The target is a bacterial AbiEi antitoxin C-terminal domain-containing protein.

Target sequence: MKSIILSSFDSLPYFTMEAVKQLLGVESVAAGTIQTALYRWMKAGQIIQLKKGVYMTRRFFEQHRAIVDFAPMVSAILIPQSYLSLEYILQRNGILTEMTYPVTAVTLKQTRVFENTLGTFAYRNIKADLYRGFLFSEYMGIPIAQATVAKALFDFLYFRPWKSSRRLAGYDLAEDLRLNLDDFSENDQVEFESFVEISKSKKMEQILKALRKTVWQP

Starting binder: MTEEERREREEMRREFQEIYAELLERGDYDKAETVMAFMLIVARSPEVSVEKFRAIIRAFREYLERN

Predicted structure:
Amino acid sequence: MKSIILSSFDSLPYFTMEAVKQLLGVESVAAGTIQTALYRWMKAGQIIQLKKGVYMTRRFFEQHRAIVDFAPMVSAILIPQSYLSLEYILQRNGILTEMTYPVTAVTLKQTRVFENTLGTFAYRNIKADLYRGFLFSEYMGIPIAQATVAKALFDFLYFRPWKSSRRLAGYDLAEDLRLNLDDFSENDQVEFESFVEISKSKKMEQILKALRKTVWQP
Amino acid sequence: MTEEERREREEMRREFQEIYAELLERGDYDKAETVMAFMLIVARSPEVSVEKFRAIIRAFREYLERN
């Protein structure tokens, strides 16, 4: 049986235990009573726990799950100080054609993974100097940061192991990693190069040289 | 909900947005998360009184002044 209180959240992307407590707490509702209700609603399948203390109603989920911005929105709810990047952005832009990837993001917070009813959301920590190269959009009042294709490619390569002794002559990095860079524009290349400069990473400089000798030949 | 109440709730939404931004700047992410939830609710919850939202806003303003 769905309470009148639960149905009030059906139009919202999420609600928190703390917000429920504050809306009801002035009326002397004990925190244990709220926790018990949330547990029962979860067990009955009426709400989905996104993370500790953060919930979405089943109705909101069912109404929005097929919308392209839904998974990005959930990613932003789980860790607001993050941006979608890596395999997720590369796959959505046709640079990677492999099948299912988790929703992947980069954060200033610790590296972690959330697994919930909605799927797997994986976050990689990056240093502050490289926390950049993303644009904001919005879905259902939630700000969503998404990497440009250039930054997603940079992040993807930045986190991969690289053999510093690798001989670059004849090595086609894009082919080896099955990266489709046909639509990677000159502006995208300039942007990627700027992140290589900012990184001060000899690994990324070697990667840039490999790309310039193969797919990004003048 | 009356037109005057709707307008007042829109003002409160903006106040929650200011509080949210300040909490983010301070790194108080748990409180920011809750304030974002209030910002999403306030315009759409006629069953919760305007006075309750005002009390919540005052509580967050007082928290920010002390910390």

Nothing here is measured by experiment; all structures and binding effects are computational predictions.

Problem. Binder L40, in helix 2, rests against target P13, Y14 and G141. What does L40→Y do?

Solution. It is predicted to be strongly deleterious, and the starting design remains the incumbent, the best so far. The variant cannot be placed reliably on the target, so its contacts are unknown. Perhaps the interface, as it stands, cannot accommodate the larger, rigid ring.

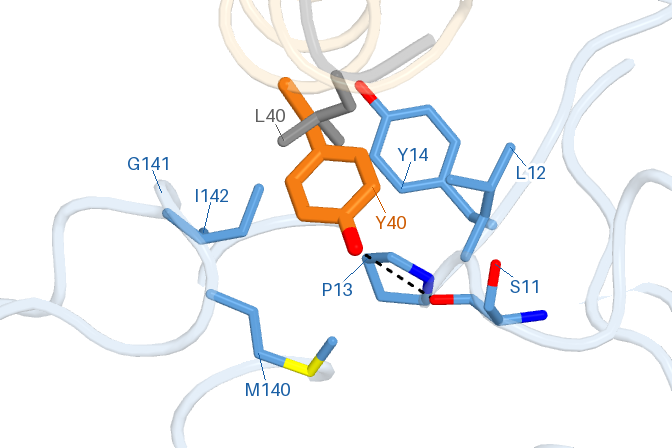
L40→Y, with the old side chain in gray, the new one in orange and target residues, including P13, Y14 and G141, in blue. The close-ups each come from a single predicted structure, whose polar contacts are dashed; the text goes by what most predictions agree on, which may be fewer bonds.

Problem. In binder helix 2, T34 touches target E18 and M36 touches target Y14, while the binder's loop residue E47 hydrogen-bonds to target S8. How do T34→G, M36→L and E47→N fare together?

Solution. This variant is a far poorer predicted binder, with no dependable bound arrangement. Glycine may loosen the helix, and the other replacements shorten reach, but no single substitution can be blamed.

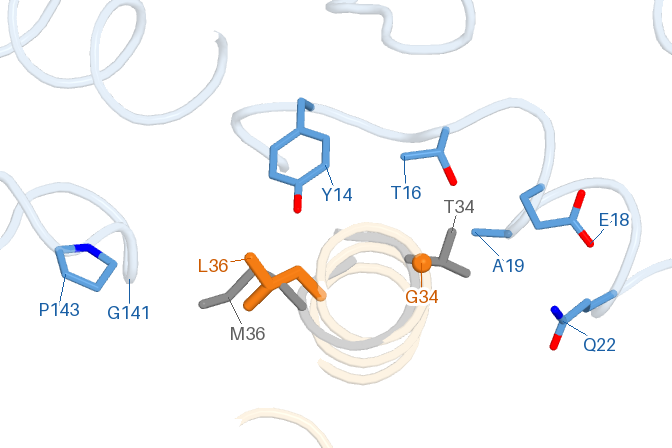
M36→L and T34→G, overlaid on the incumbent's pose near target Y14 and E18.

Problem. What if only the binder's hydrogen-bonding partner for target S8 changes, through E47→D?

Solution. The variant is predicted to bind worse, and its placement is uncertain. Aspartate keeps the charge but is one carbon shorter, so it may fail to reach the serine hydroxyl.

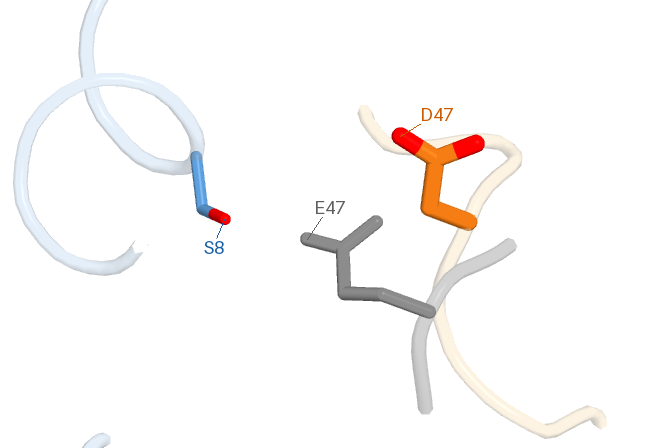
E47→D beside target S8.

Problem. Binder T34 lies against the acidic target residue E18. What follows from T34→K?

Solution. The substitution is predicted to destabilize the complex greatly. No trustworthy pose shows whether lysine pairs with the glutamate. A plausible reading is that this site suits a compact side chain, and that an opposite charge cannot make up for poor fit.

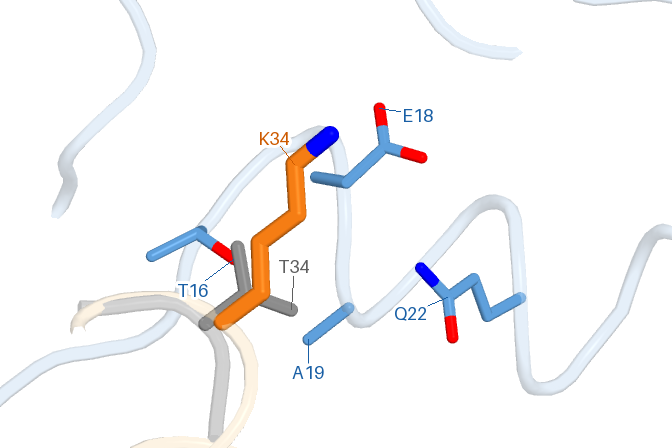
T34→K, superimposed on the incumbent's pose by target T16, E18, A19 and Q22.

Problem. Binder I41, in helix 2, makes a nonpolar contact with target L12. How does I41→W compare?

Solution. It gives a poorer predicted binder, whose position on the target is unresolved. Tryptophan is also hydrophobic, but its broad ring system may be too large for the space isoleucine fills.

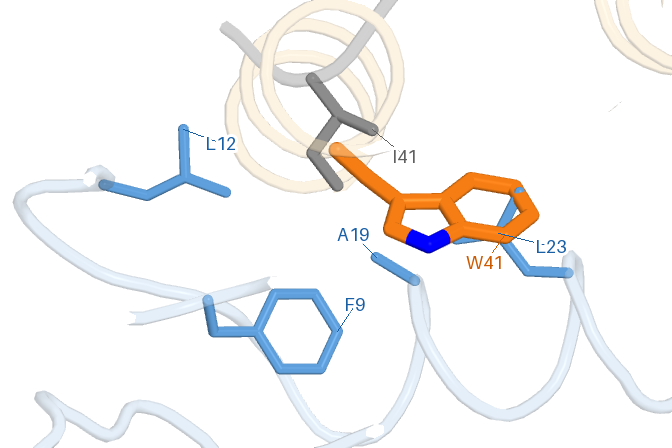
I41→W, overlaid on the incumbent's pose among target F9, L12, A19 and L23.

Problem. Return to binder T34 and its contact with target E18. What should we expect of T34→Y?

Solution. The variant is predicted to bind much worse and yields no reliable contacts. Lysine and tyrosine differ chemically, yet both are much larger than threonine, which suggests crowding or the loss of a well-placed small polar group.

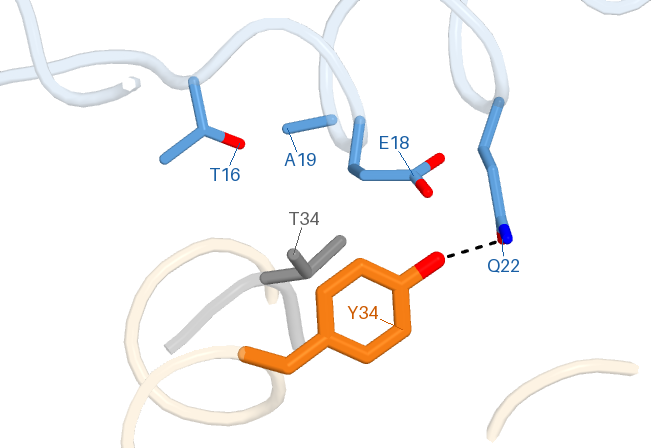
T34→Y with target T16, E18, A19 and Q22.

Problem. Binder L40 still sits against target P13, Y14 and G141. What is the effect of L40→Q?

Solution. This is predicted to be highly deleterious, and no convincing bound structure emerges. Glutamine is fairly close to leucine in size, so the likely cost is putting a polar amide on a largely nonpolar patch.

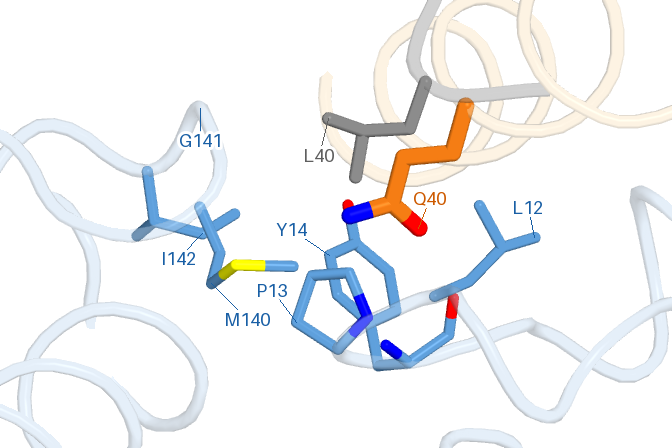
L40→Q, set onto the incumbent's pose near target P13, Y14 and G141.

Problem. Binder E47 accepts a hydrogen bond from target S8. What happens when E47→K reverses its charge?

Solution. The substitution is predicted to destabilize the complex, leaving the pose in doubt. Since aspartate also falls short, the site may prefer glutamate's particular combination of length and carboxylate.

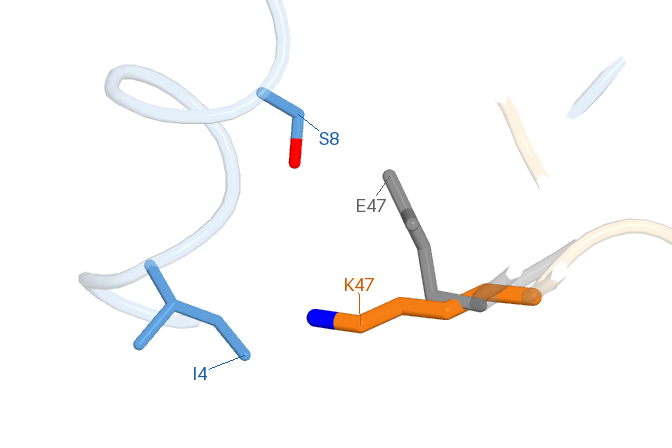
E47→K next to target I4 and S8.

Problem. In helix 3, binder K52 leans on target L23. Where does K52→A leave the design?

Solution. It is a much poorer predicted binder, without a well-defined pose. Alanine suits a helix, but it probably cannot replace the contact that lysine's long hydrocarbon stem makes with the leucine.

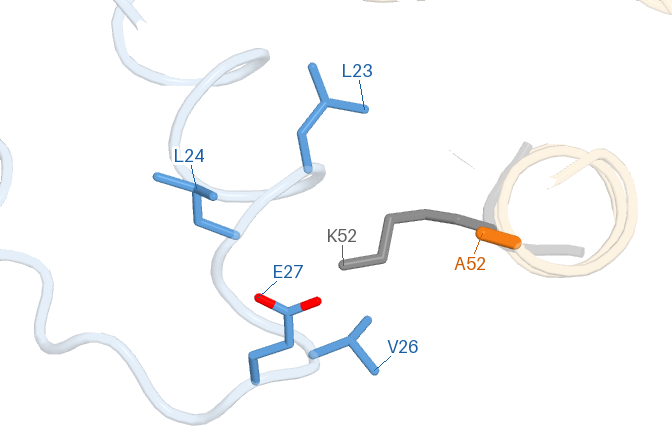
K52→A, overlaid on the incumbent's pose beside target L23 and V26.

Problem. Binder E33, in helix 2, forms a salt bridge with target K51, and its backbone hydrogen-bonds to target Y14. What does E33→Q bring?

Solution. The substitution is predicted to be strongly beneficial, and this variant becomes the incumbent. Q33 keeps the backbone bond, lies against target Y14, and hydrogen-bonds to target K51 and the backbone of target I77. An amide can donate hydrogen bonds as well as accept them, and it costs less to bury than a carboxylate, which may outweigh the lost salt bridge.

Elsewhere, binder T34 now bonds to target T16, the backbone of binder A37 bonds to target Y14, and binder L40 meets target L12. Binder Y29 loses its hydrogen bond to target Q81, and binder F53 its contact with target L23.

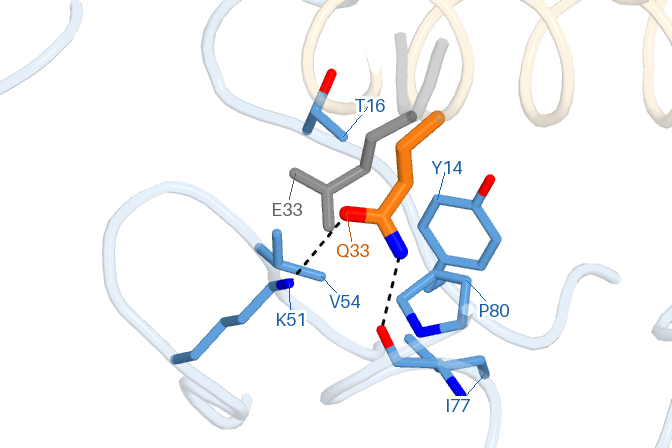
E33→Q among target Y14, K51 and I77.

Problem. With Q33 in place, binder L40 touches target L12, P13 and G141. How does L40→Y fare in this setting?

Solution. The variant is predicted to bind better and takes over as incumbent. Y40 contacts target L12 and M140 and hydrogen-bonds to the M140 backbone. Binder Y20 gains a bond to the backbone of target G141, while binder L24 and Y29 reach target P143 and P80, respectively. In exchange, the binder's Q33 and A37 lose their backbone bonds to target Y14, and Q33 its bond to target K51.

The same substitution is predicted to be strongly deleterious in the starting design, which differs only at position 33. Glutamine there may let the helix settle in a way that accommodates the ring.

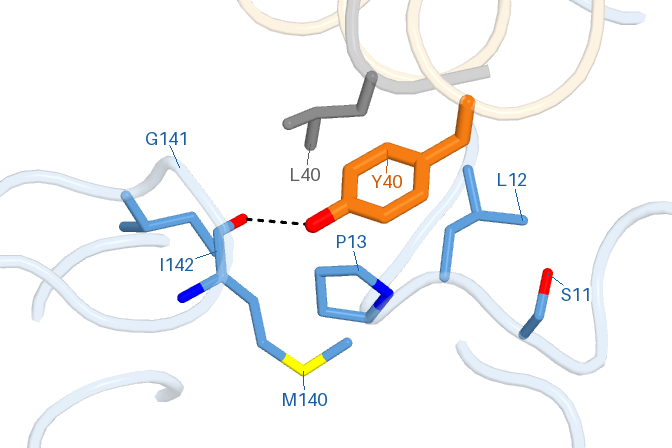
L40→Y with target L12, P13, M140 and G141.

Problem. Binder S45, in a loop, hydrogen-bonds to target S8. What comes of S45→V?

Solution. It is predicted to destabilize the complex substantially. Valine has no hydroxyl and only grazes S8. Binder Q33 regains its backbone bond to target Y14, but binder Y20, L24 and M36 lose their links to target G141, P143 and P13, respectively. The serine's bond may help hold the whole binder in register.

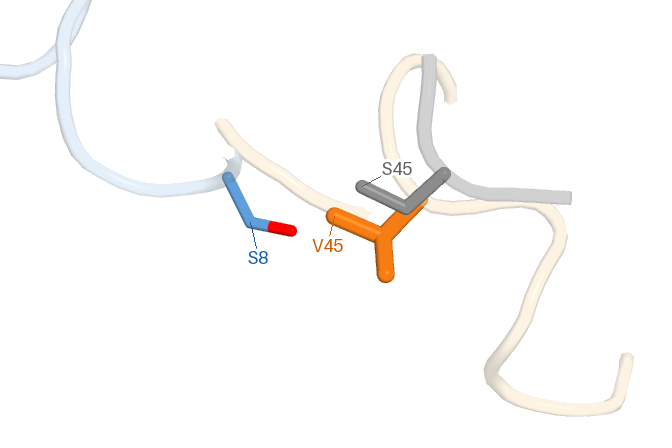
S45→V beside target S8.

Problem. Binder Y29, in helix 2, covers target P80 and Q81. How does the complex respond to Y29→E?

Solution. The variant is predicted to bind far worse. E29 makes only glancing contact with target P80, Q81 and K109, and binder Y20 and L24 lose their hold on target G141 and P143. A flat aromatic face probably suits the proline better than a carboxylate does, even with a lysine nearby.

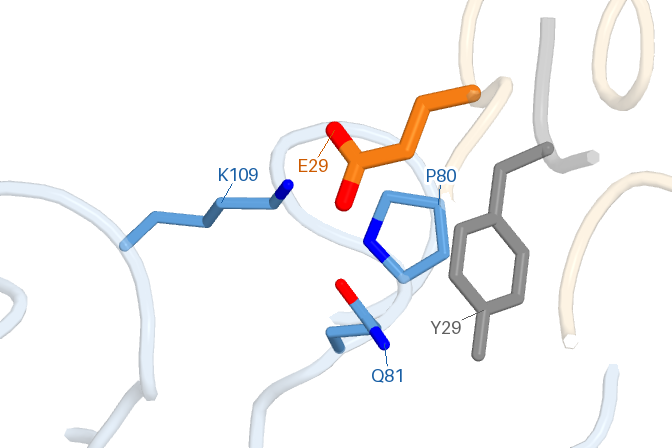
Y29→E near target P80, Q81 and K109.

Problem. In helix 1, binder L24 rests on target P143. What does L24→M change?

Solution. The result is a far poorer predicted binder. M24 scarcely meets P143, binder Y20 loses its bond to target G141, and binder M36 and I41 lose contact with target P13 and S8, respectively. Flexible methionine may brace this edge less well than branched leucine.

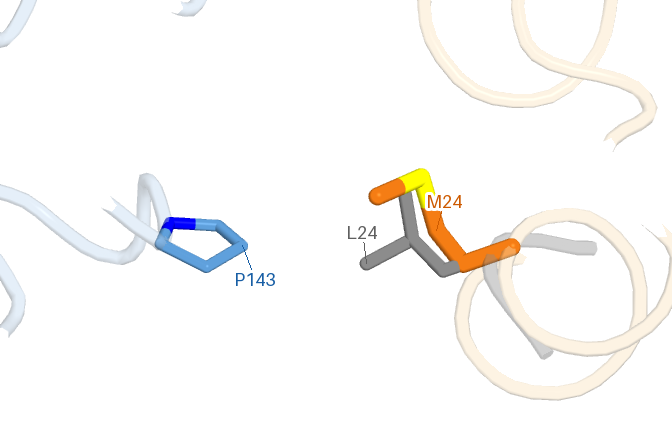
L24→M next to target P143.

Problem. Binder Y40 contacts target L12 and M140 and bonds to the latter's backbone. In helix 3, binder K52 bonds to the backbone of target Q22, a residue that binder I56 also touches. What do Y40→K, K52→D and I56→E do together?

Solution. The combination is predicted to be severely deleterious, and no pose can be trusted. Putting charges at two packing positions and reversing another charge could each be costly, but their effects cannot be separated.

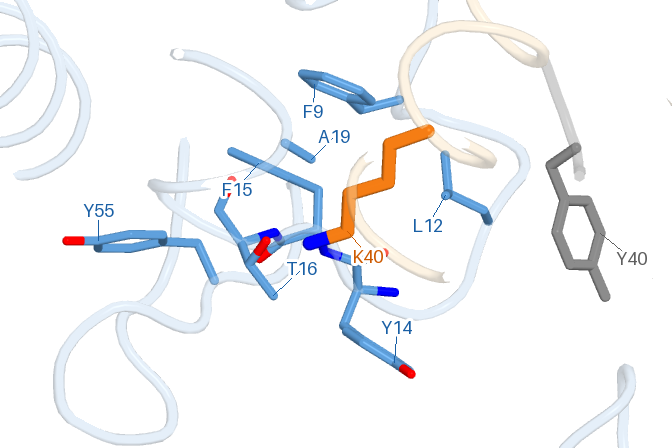
Y40→K, superimposed on the incumbent's pose with target residues including F9, L12 and Y14.

Problem. Binder L24 touches target P143. In helix 2, binder M36 lies against target P13, Y14, G141 and I142, while binder A37 only brushes target F9, L12, F15 and A19. What is the result of L24→M, M36→Q and A37→T?

Solution. Together they are predicted to stabilize the complex, and all are carried forward. Q36 lies against target Y14 and hydrogen-bonds to it and to the backbone of target G141. T37 fits against target F15 and A19 and bonds to the backbone of target T16. M24 has only marginal contact with target P80 and P143.

Binder Q33 recovers its bonds to target Y14 and K51, and binder Y40 trades packing against target M140 for Y14. Binder Y20 loses its bond to target G141, and binder I41 its contact with target S8. Because L24→M alone is predicted to be strongly deleterious, the gain probably comes from Q36, T37 or both, each of which combines packing with hydrogen bonding. No variant separates them.

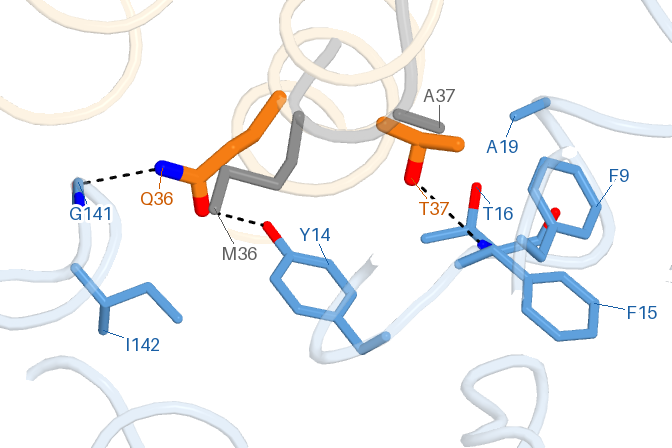
M36→Q and A37→T among target Y14, F15, T16, A19 and G141.

The best design overall carries L24→M, E33→Q, M36→Q, A37→T and L40→Y. It is predicted to bind far better than the start, and its interface is modelled with confidence.

Final binder: MTEEERREREEMRREFQEIYAELMERGDYDKAQTVQTFMYIVARSPEVSVEKFRAIIRAFREYLERN

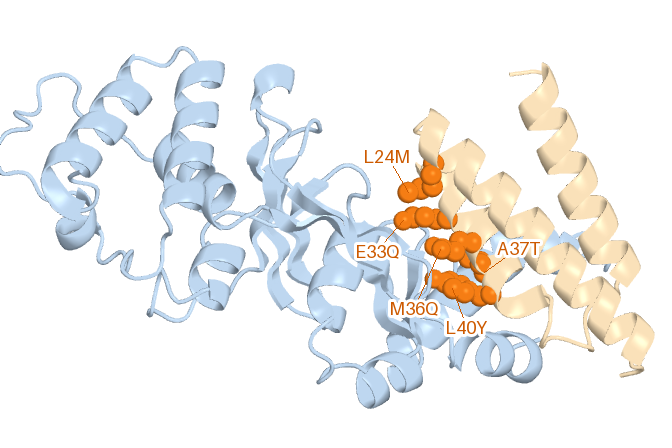
The final complex, with the target in pale blue, the binder in pale orange and the side chains that differ from the start as orange spheres.

What, then, does this target want? The predictions favor an interface carried by binder helix 2, with neutral polar side chains that can bond to the target's backbone: glutamine at 33 and, as a pair, glutamine at 36 and threonine at 37. They also favor a compact threonine at 34, an aromatic ring at 29 and, once Q33 is present, tyrosine at 40. Binder F38, I41, V48 and F53, together with the stem of K52, give nonpolar cover to target L23, while binder S45 and E47 offer hydrogen-bonding groups near target S8.

The predictions disfavor bulk at binder position 34, tryptophan at 41, glutamine at 40, glutamate at 29 and methionine at 24 on its own. They also argue against truncating K52, removing the S45 hydroxyl, and shortening E47 or reversing its charge. Each preference belongs to the setting in which it is tested, as tyrosine at 40 shows.